Designing a minibinder against a bacterial plasmid stabilization protein

How does a small protein grip a surface crowded with positive charge? Our target, a bacterial plasmid stabilization protein, offers a site where arginines lie among aromatic rings, prolines and exposed loop backbone. A binder has to cover the nonpolar surface while leaving charged and polar groups with partners or access to water.

Target sequence: MTPISILHEAEIELWEAVQFYENRCAGLGLDFEREIKAAIELIQRSPGRWPLRKDGTRRYLIHRFPYFVVYLIHKGHVWIIAFAHCRRKPGYWSGRARRAEPRRRRRRE

Starting binder sequence: MTEREKRIRKLAQELLDEVLEGYLETINEYFGPDVDDYEDLLQNPSGGETSFDTVEDVFQRYFEELYKDVERELQ

Predicted starting complex, target first:
Amino acid sequence: MTPISILHEAEIELWEAVQFYENRCAGLGLDFEREIKAAIELIQRSPGRWPLRKDGTRRYLIHRFPYFVVYLIHKGHVWIIAFAHCRRKPGYWSGRARRAEPRRRRRRE
Amino acid sequence: MTEREKRIRKLAQELLDEVLEGYLETINEYFGPDVDDYEDLLQNPSGGETSFDTVEDVFQRYFEELYKDVERELQ
């Protein structure tokens, strides 16, 4: 079983979306949460299936809601760094990717 | 455009059609069968910077992601 962790910022995004949809219509937020859980299971079963982007992240698109799961793989561990709404500024999670990686690539000298 | 690129485009468009159908199914289930309002589902519930894209721009972005997914699977 591939180990998986969800960054705190992503957990906040999930909670906010569930509340937003549930406030719009009873049951809709629960349906969104089910879609997200299914996506996480797919990613956990096949973490390398979706294309690696230049920033080191991968993305899985949700079919019923305008969200994608942004994640990365580091040393056999899956890190979900964002549940990103399609209208968010692309790449807003870039600082989070650096926190999920144990190694820092800094050239100061 | 190559035959491979045409095939990838066709499959990506079919997948986008499935996404749009899924959005419509969700709208109909929760808001009623006569509602065709993707804007309600496409509102950003979180704070932070928002791109002021049309519904069409959002779906074009989805097409681009699906194109990459199909391209990988056909390799």

Every structure and outcome here is a computed prediction, with nothing measured in a lab. Each variant changes the binder and is compared with the current lead, initially the starting design.

1. What does Tyr30 to Arg do to the strength of the complex? Prediction: It weakens it. In the binder's first helix, Tyr30 lies against target Cys25, Gly27, Leu28 and Asp31, hydrogen bonding to Asp31 and the Gly27 backbone. The variant cannot be placed reliably, but a flexible, charged chain is plausibly a poor substitute for that ring.

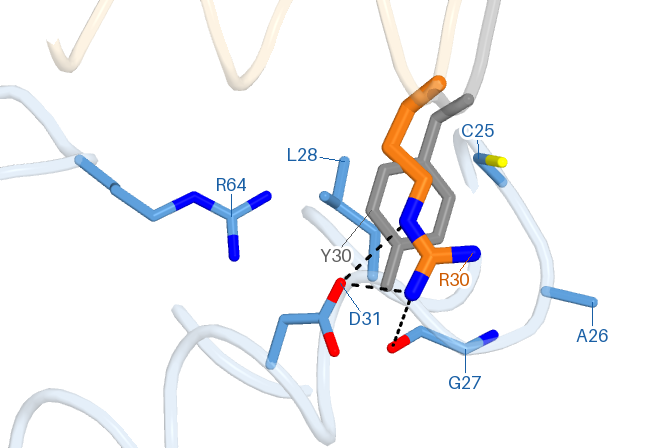
Tyr30 to Arg near target Cys25, Leu28 and Asp31, with the old side chain gray, the new one orange and target residues blue. Here and below, any dashes link polar atoms that lie close in one sampled model; the text follows the consensus of the predictions, so the two can differ.

2. Does the Pro45 to Lys variant improve binding? Prediction: No, it is a regression. This binder loop proline nestles against target Ala17, Phe20, Tyr67 and His85. No trustworthy structure emerges with lysine, so we can only infer that this largely aromatic patch prefers a compact, nonpolar ring.

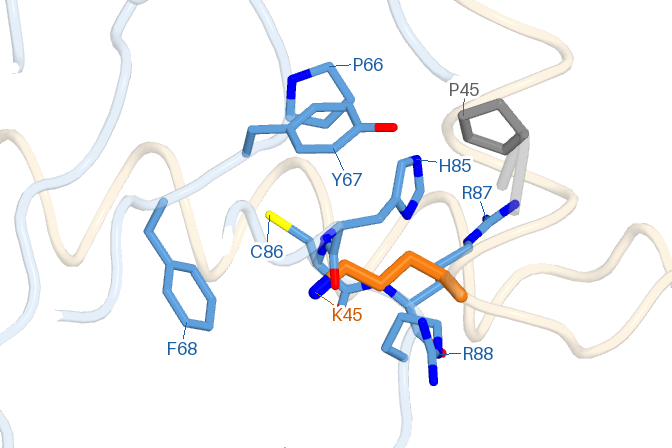
Pro45 to Lys, overlaid on the earlier pose, near target Tyr67 and His85.

3. In what direction, if any, would Asp40 to Leu move binding? Prediction: Sharply upward. This second-helix position trades a salt bridge with target Arg24 for a backbone hydrogen bond to it. Binder Leu41 gains packing against target Leu28 and Phe65, so better nonpolar contact nearby may outweigh the lost charge pair. This variant becomes the current lead.

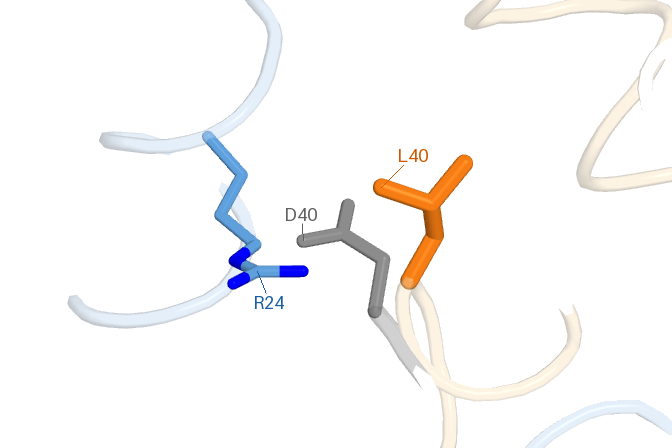
Asp40 to Leu beside target Arg24.

4. Do Tyr30 to Leu and Lys68 to Val leave affinity intact? Prediction: No, affinity drops steeply. Leu30 still meets target Leu28 but loses the tyrosine's other contacts, hydrogen bonds included. In the third helix, Val68 removes a positive charge near target Arg53, yet any relief is evidently insufficient.

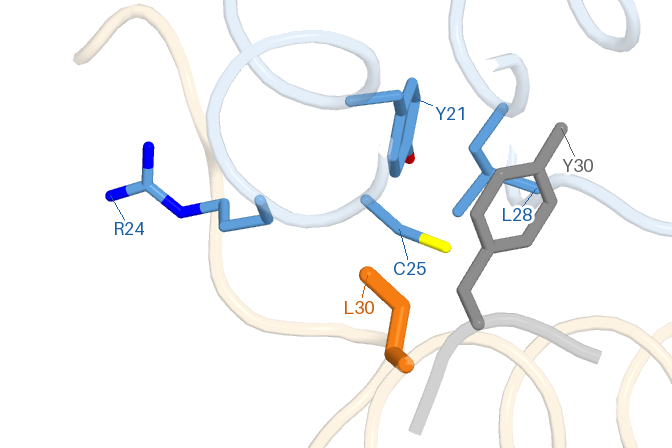
Tyr30 to Leu near target Cys25 and Leu28, with the old binder overlaid on the new pose.

5. What do Glu39 to Tyr and Tyr62 to Trp do to the strength of the complex? Prediction: They weaken it greatly. In the current lead, second-helix Glu39 pairs with target Arg87, and third-helix Tyr62 rests on target Leu61, Phe68 and Cys86. The variant has no dependable placement; lost charge, added bulk or both could be responsible.

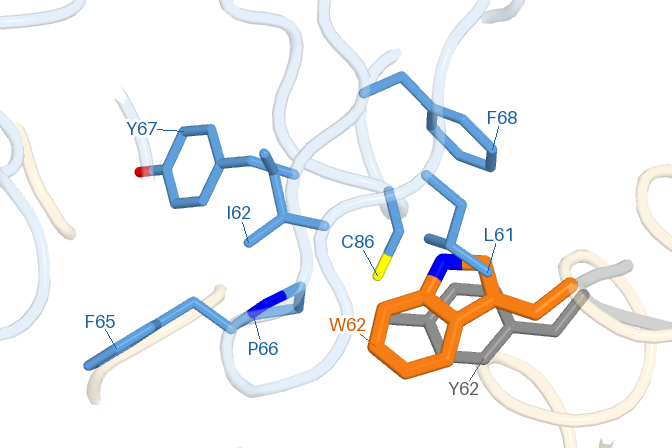
Tyr62 to Trp, overlaid on the earlier pose, near target Leu61, Phe68 and Cys86.

6. Does combining Thr26 to Gln with Asp69 to Phe improve binding? Prediction: No, it is a large regression. First-helix Thr26 hydrogen bonds to target Arg64, while third-helix Asp69 only grazes the target around Trp50 and Arg53. The new arrangement is uncertain, and neither change can be singled out.

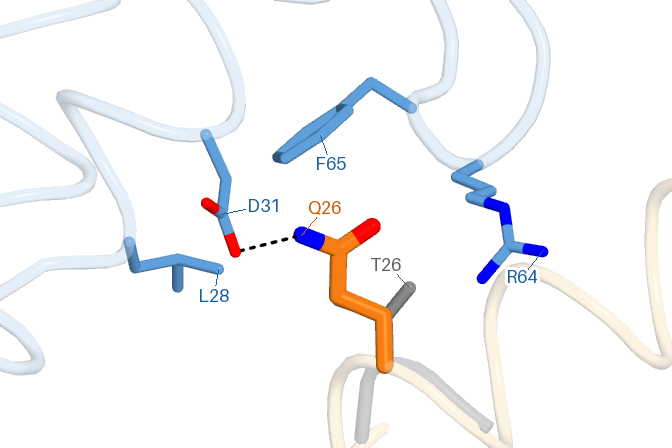
Thr26 to Gln near target Arg64 and Phe65.

7. Which way, if any, would Tyr23 to Phe with Phe31 to Val move binding? Prediction: Far downward. Both sit in the first helix. Phe23 keeps its packing against target Arg64, Phe65 and Pro66 but loses the His63 contact and a hydrogen bond to the Phe65 backbone. Val31 gives up target Leu28 and scarcely reaches Cys25. That lost coverage may matter, though the changes are not separated.

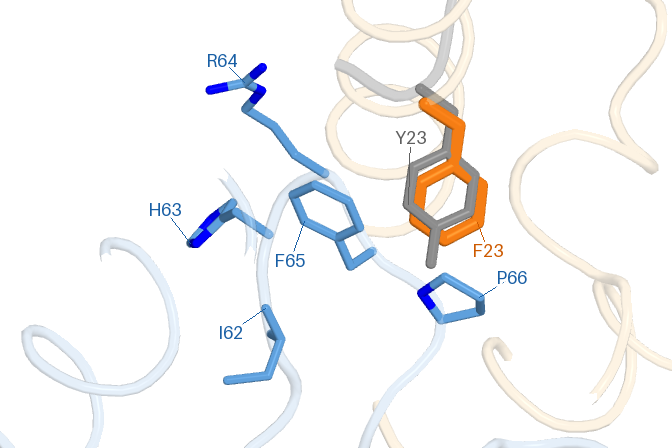
Tyr23 to Phe near target His63, Arg64, Phe65 and Pro66.

8. Does Tyr23 to Ser leave affinity intact? Prediction: No, affinity falls sharply. Serine keeps a hydroxyl but is probably too short to cover the target loop from His63 to Pro66. This remains an inference, since the variant settles into no reliable position.

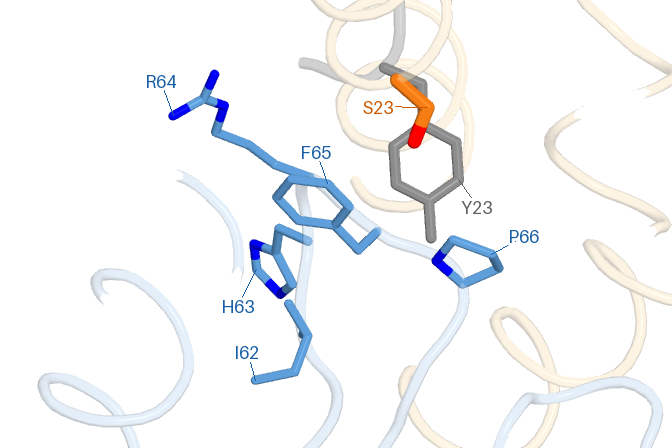
Tyr23 to Ser beside the target stretch from Ile62 to Pro66.

9. What does Tyr23 to Met do to the strength of the complex? Prediction: Nothing notable. Methionine covers target Arg64, Phe65 and Pro66 without a ring or the tyrosine's hydrogen bond. Nonpolar reach therefore appears to be what this position needs. The current lead keeps Tyr23.

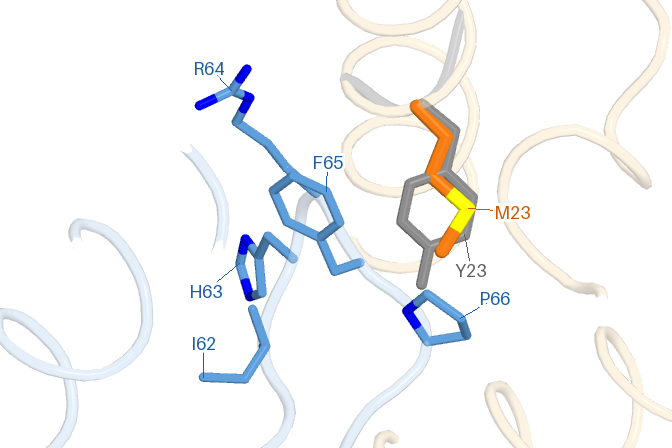
Tyr23 to Met near target Arg64, Phe65 and Pro66.

10. Does pairing Val19 to Ser with Tyr30 to Phe improve binding? Prediction: No, it is a major regression. First-helix Val19 touches target His63, and serine makes that position smaller and polar. Phenylalanine removes the Tyr30 hydroxyl near target Asp31. Either loss could matter, and no credible structure is available to distinguish them.

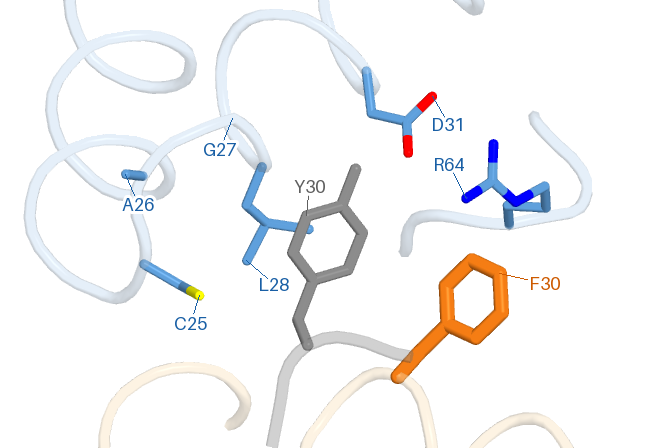
Tyr30 to Phe, overlaid on the earlier pose, near target Gly27 and Asp31.

11. In what direction, if any, would Tyr30 to Leu alone move binding? Prediction: Downward. Leucine contacts target Arg24 and Leu28 but abandons Cys25, Gly27 and Asp31. Nonpolar character alone seems insufficient where tyrosine supplies both a broad face and hydrogen bonds.

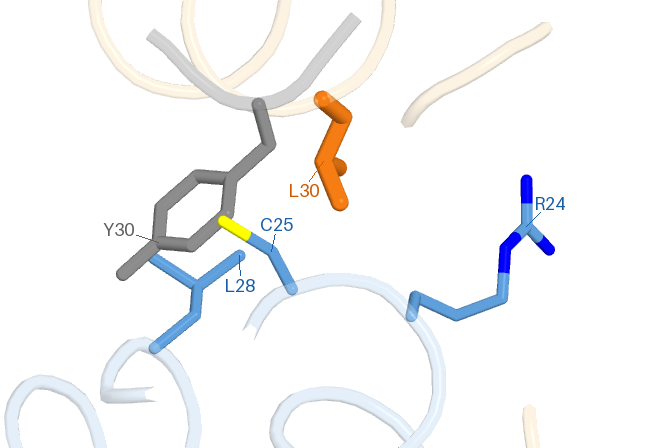
Tyr30 to Leu near target Arg24 and Leu28, with the old binder overlaid on the new pose.

12. Do Tyr30 to Phe and Leu40 to Asp leave affinity intact? Prediction: No, affinity drops greatly. Phe30 preserves the ring's packing without its hydrogen bonds. Asp40 keeps the backbone bond to target Arg24, but binder Leu41 loses target Leu28. Undoing the favorable Leu40 could explain much of the fall, so the hydroxyl's worth remains unclear.

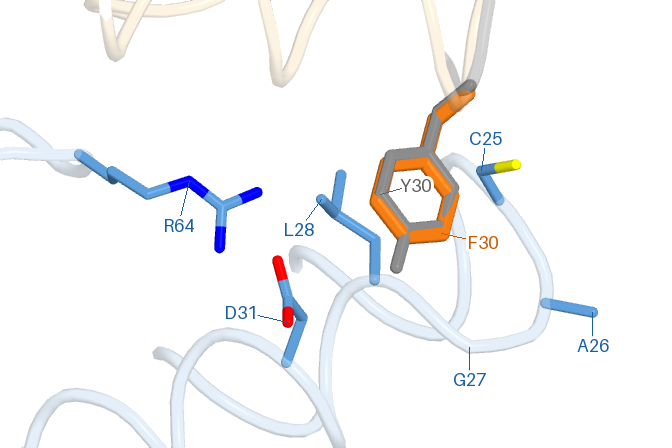
Tyr30 to Phe near target Cys25, Gly27, Leu28 and Asp31.

13. What does Glu39 to Gln do to the strength of the complex? Prediction: It weakens it severely. Glutamine has nearly the same shape but no charge, and the salt bridge to target Arg87 dwindles to a glancing contact. The negative charge seems to be what counts.

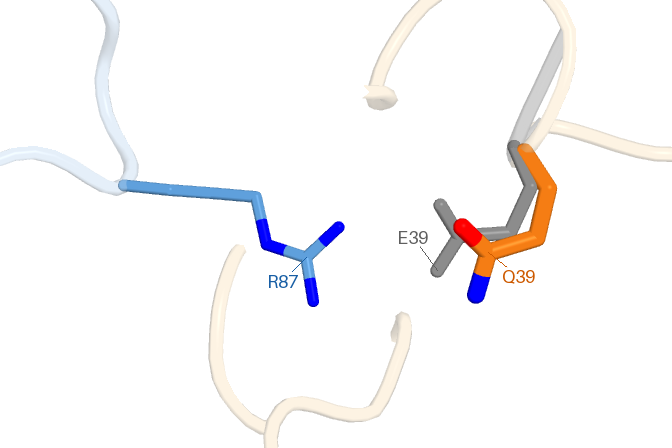
Glu39 to Gln beside target Arg87.

14. Does the Val58 to Asn variant improve binding? Prediction: No, it is a large regression. This third-helix valine sits against target Cys86 and Arg87. Asparagine swaps that packing for a hydrogen bond to the Cys86 backbone, while binder Thr50 and Asp53 lose their hold on Arg87. The new bond apparently cannot repay those losses.

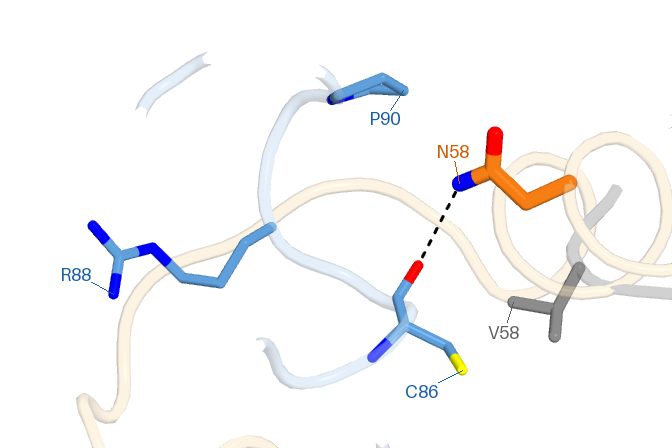
Val58 to Asn near target Cys86, with the old binder overlaid on the new pose.

15. Which way, if any, would Glu39 to Asp move binding? Prediction: Downward. The salt bridge to target Arg87 survives, although binder Glu49 loses a backbone hydrogen bond to target Arg88. The shorter acid may pair with poorer geometry, suggesting that length matters alongside charge.

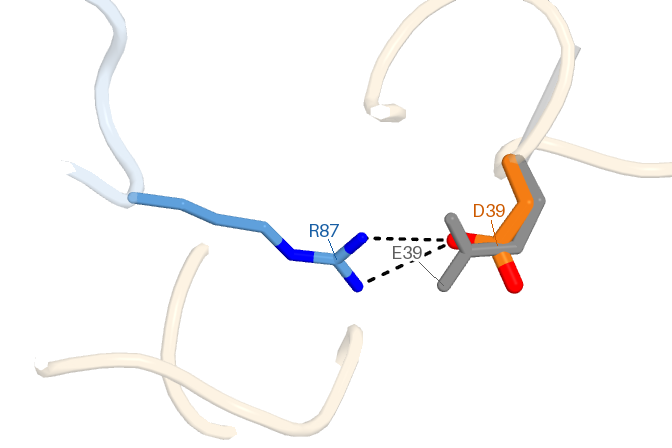
Glu39 to Asp beside target Arg87.

16. Does Asp53 to Gln leave affinity intact? Prediction: Yes, it is essentially intact. This loop position keeps its backbone hydrogen bond to target Arg87, which may explain why its charge is dispensable. The current lead retains Asp53.

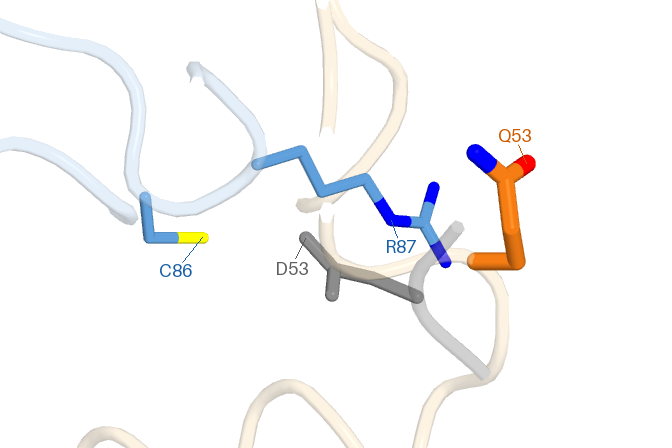
Asp53 to Gln near target Cys86 and Arg87.

17. What does Arg72 to Tyr do to the strength of the complex? Prediction: It strengthens it. The third-helix arginine places positive charge near target Arg58. Tyrosine removes that charge, keeps a hydrogen bond to the target's Gly48 backbone, and lies against Arg49 as well as Trp50 and Pro51. Less repulsion and broader packing probably both help. This variant becomes the current lead.

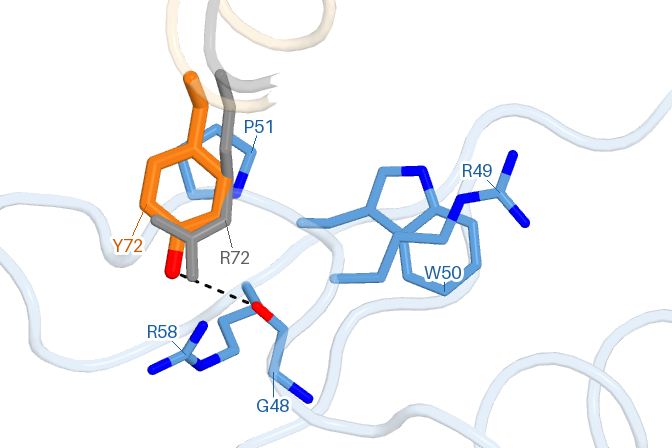
Arg72 to Tyr near target Gly48, Arg49, Trp50, Pro51 and Arg58.

18. Does the Thr50 to Asp variant improve binding? Prediction: No; binding is neither better nor worse. The loop threonine merely brushes target Arg87 and Arg88, whereas aspartate forms a salt bridge with Arg88. The attraction may only offset the cost of drawing both charges away from water. Thr50 stays.

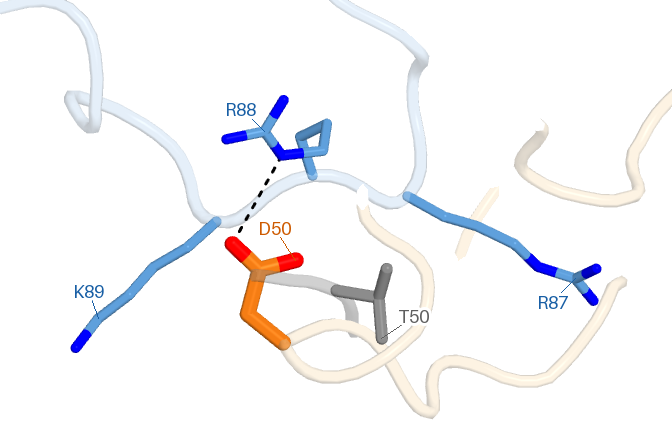
Thr50 to Asp near target Arg87, Arg88 and Lys89.

19. In what direction, if any, would Tyr23 to Met with Tyr62 to Leu move binding? Prediction: Upward. Met23 keeps the packing against target Arg64, Phe65 and Pro66, and Leu62 keeps target Leu61 and Phe68 while releasing Cys86. Binder Thr26, Leu41 and Thr50 gain contacts with target Phe65, Tyr21 and Arg87, respectively. Methionine's neutral showing in variant 9 hints at a role for Leu62, but that change is never tested alone. Both are carried forward.

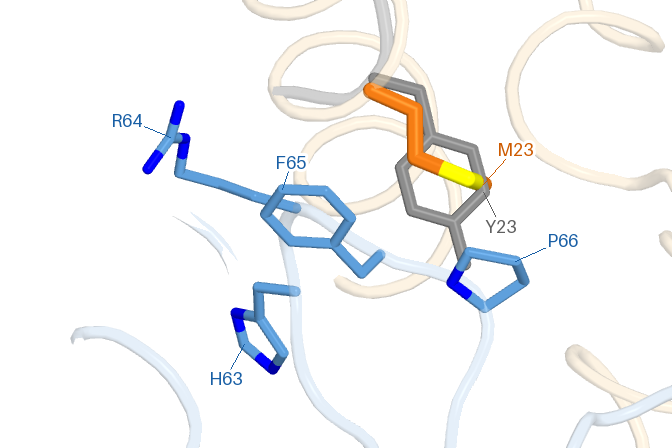
Tyr23 to Met near target His63, Arg64, Phe65 and Pro66.

Variant 19 is the best design overall and is predicted to bind far better than the start. It carries Tyr23 to Met, Asp40 to Leu, Tyr62 to Leu and Arg72 to Tyr.

Final binder sequence: MTEREKRIRKLAQELLDEVLEGMLETINEYFGPDVDDYELLLQNPSGGETSFDTVEDVFQRLFEELYKDVEYELQ

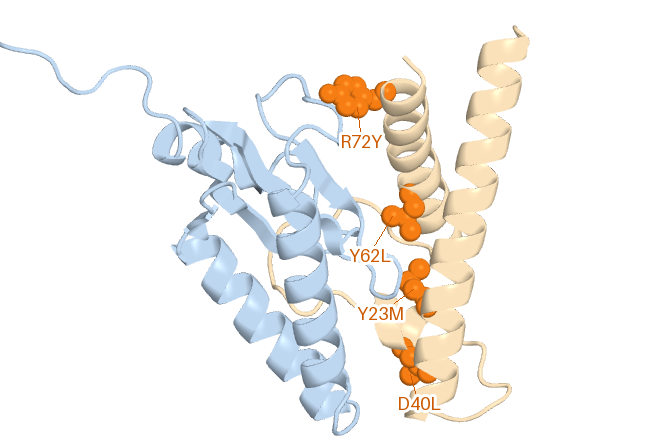
The final complex, with the target pale blue, the binder pale orange and side chains that differ from the start as orange spheres.

What, then, does this target want? Along the binder's first helix, the predictions favor a sizeable, largely nonpolar side chain at 23 for the target's Arg64 to Pro66 loop, and tyrosine at 30 for packing and hydrogen bonding around target Asp31. In the middle, they favor glutamate at 39 to reach target Arg87, leucine over aspartate at 40, and proline at 45 against the aromatic patch. Along the third helix, they favor valine at 58, leucine at 62 when accompanied by Met23, and tyrosine over arginine at 72.

They argue against a tiny side chain at binder position 23, replacing Tyr30, neutralizing or shortening Glu39, and putting charged or polar groups at 45 or 58. Despite the target's many arginines, an extra acid does not guarantee stronger predicted binding. The favored combination is a well-placed charge pair amid close nonpolar packing.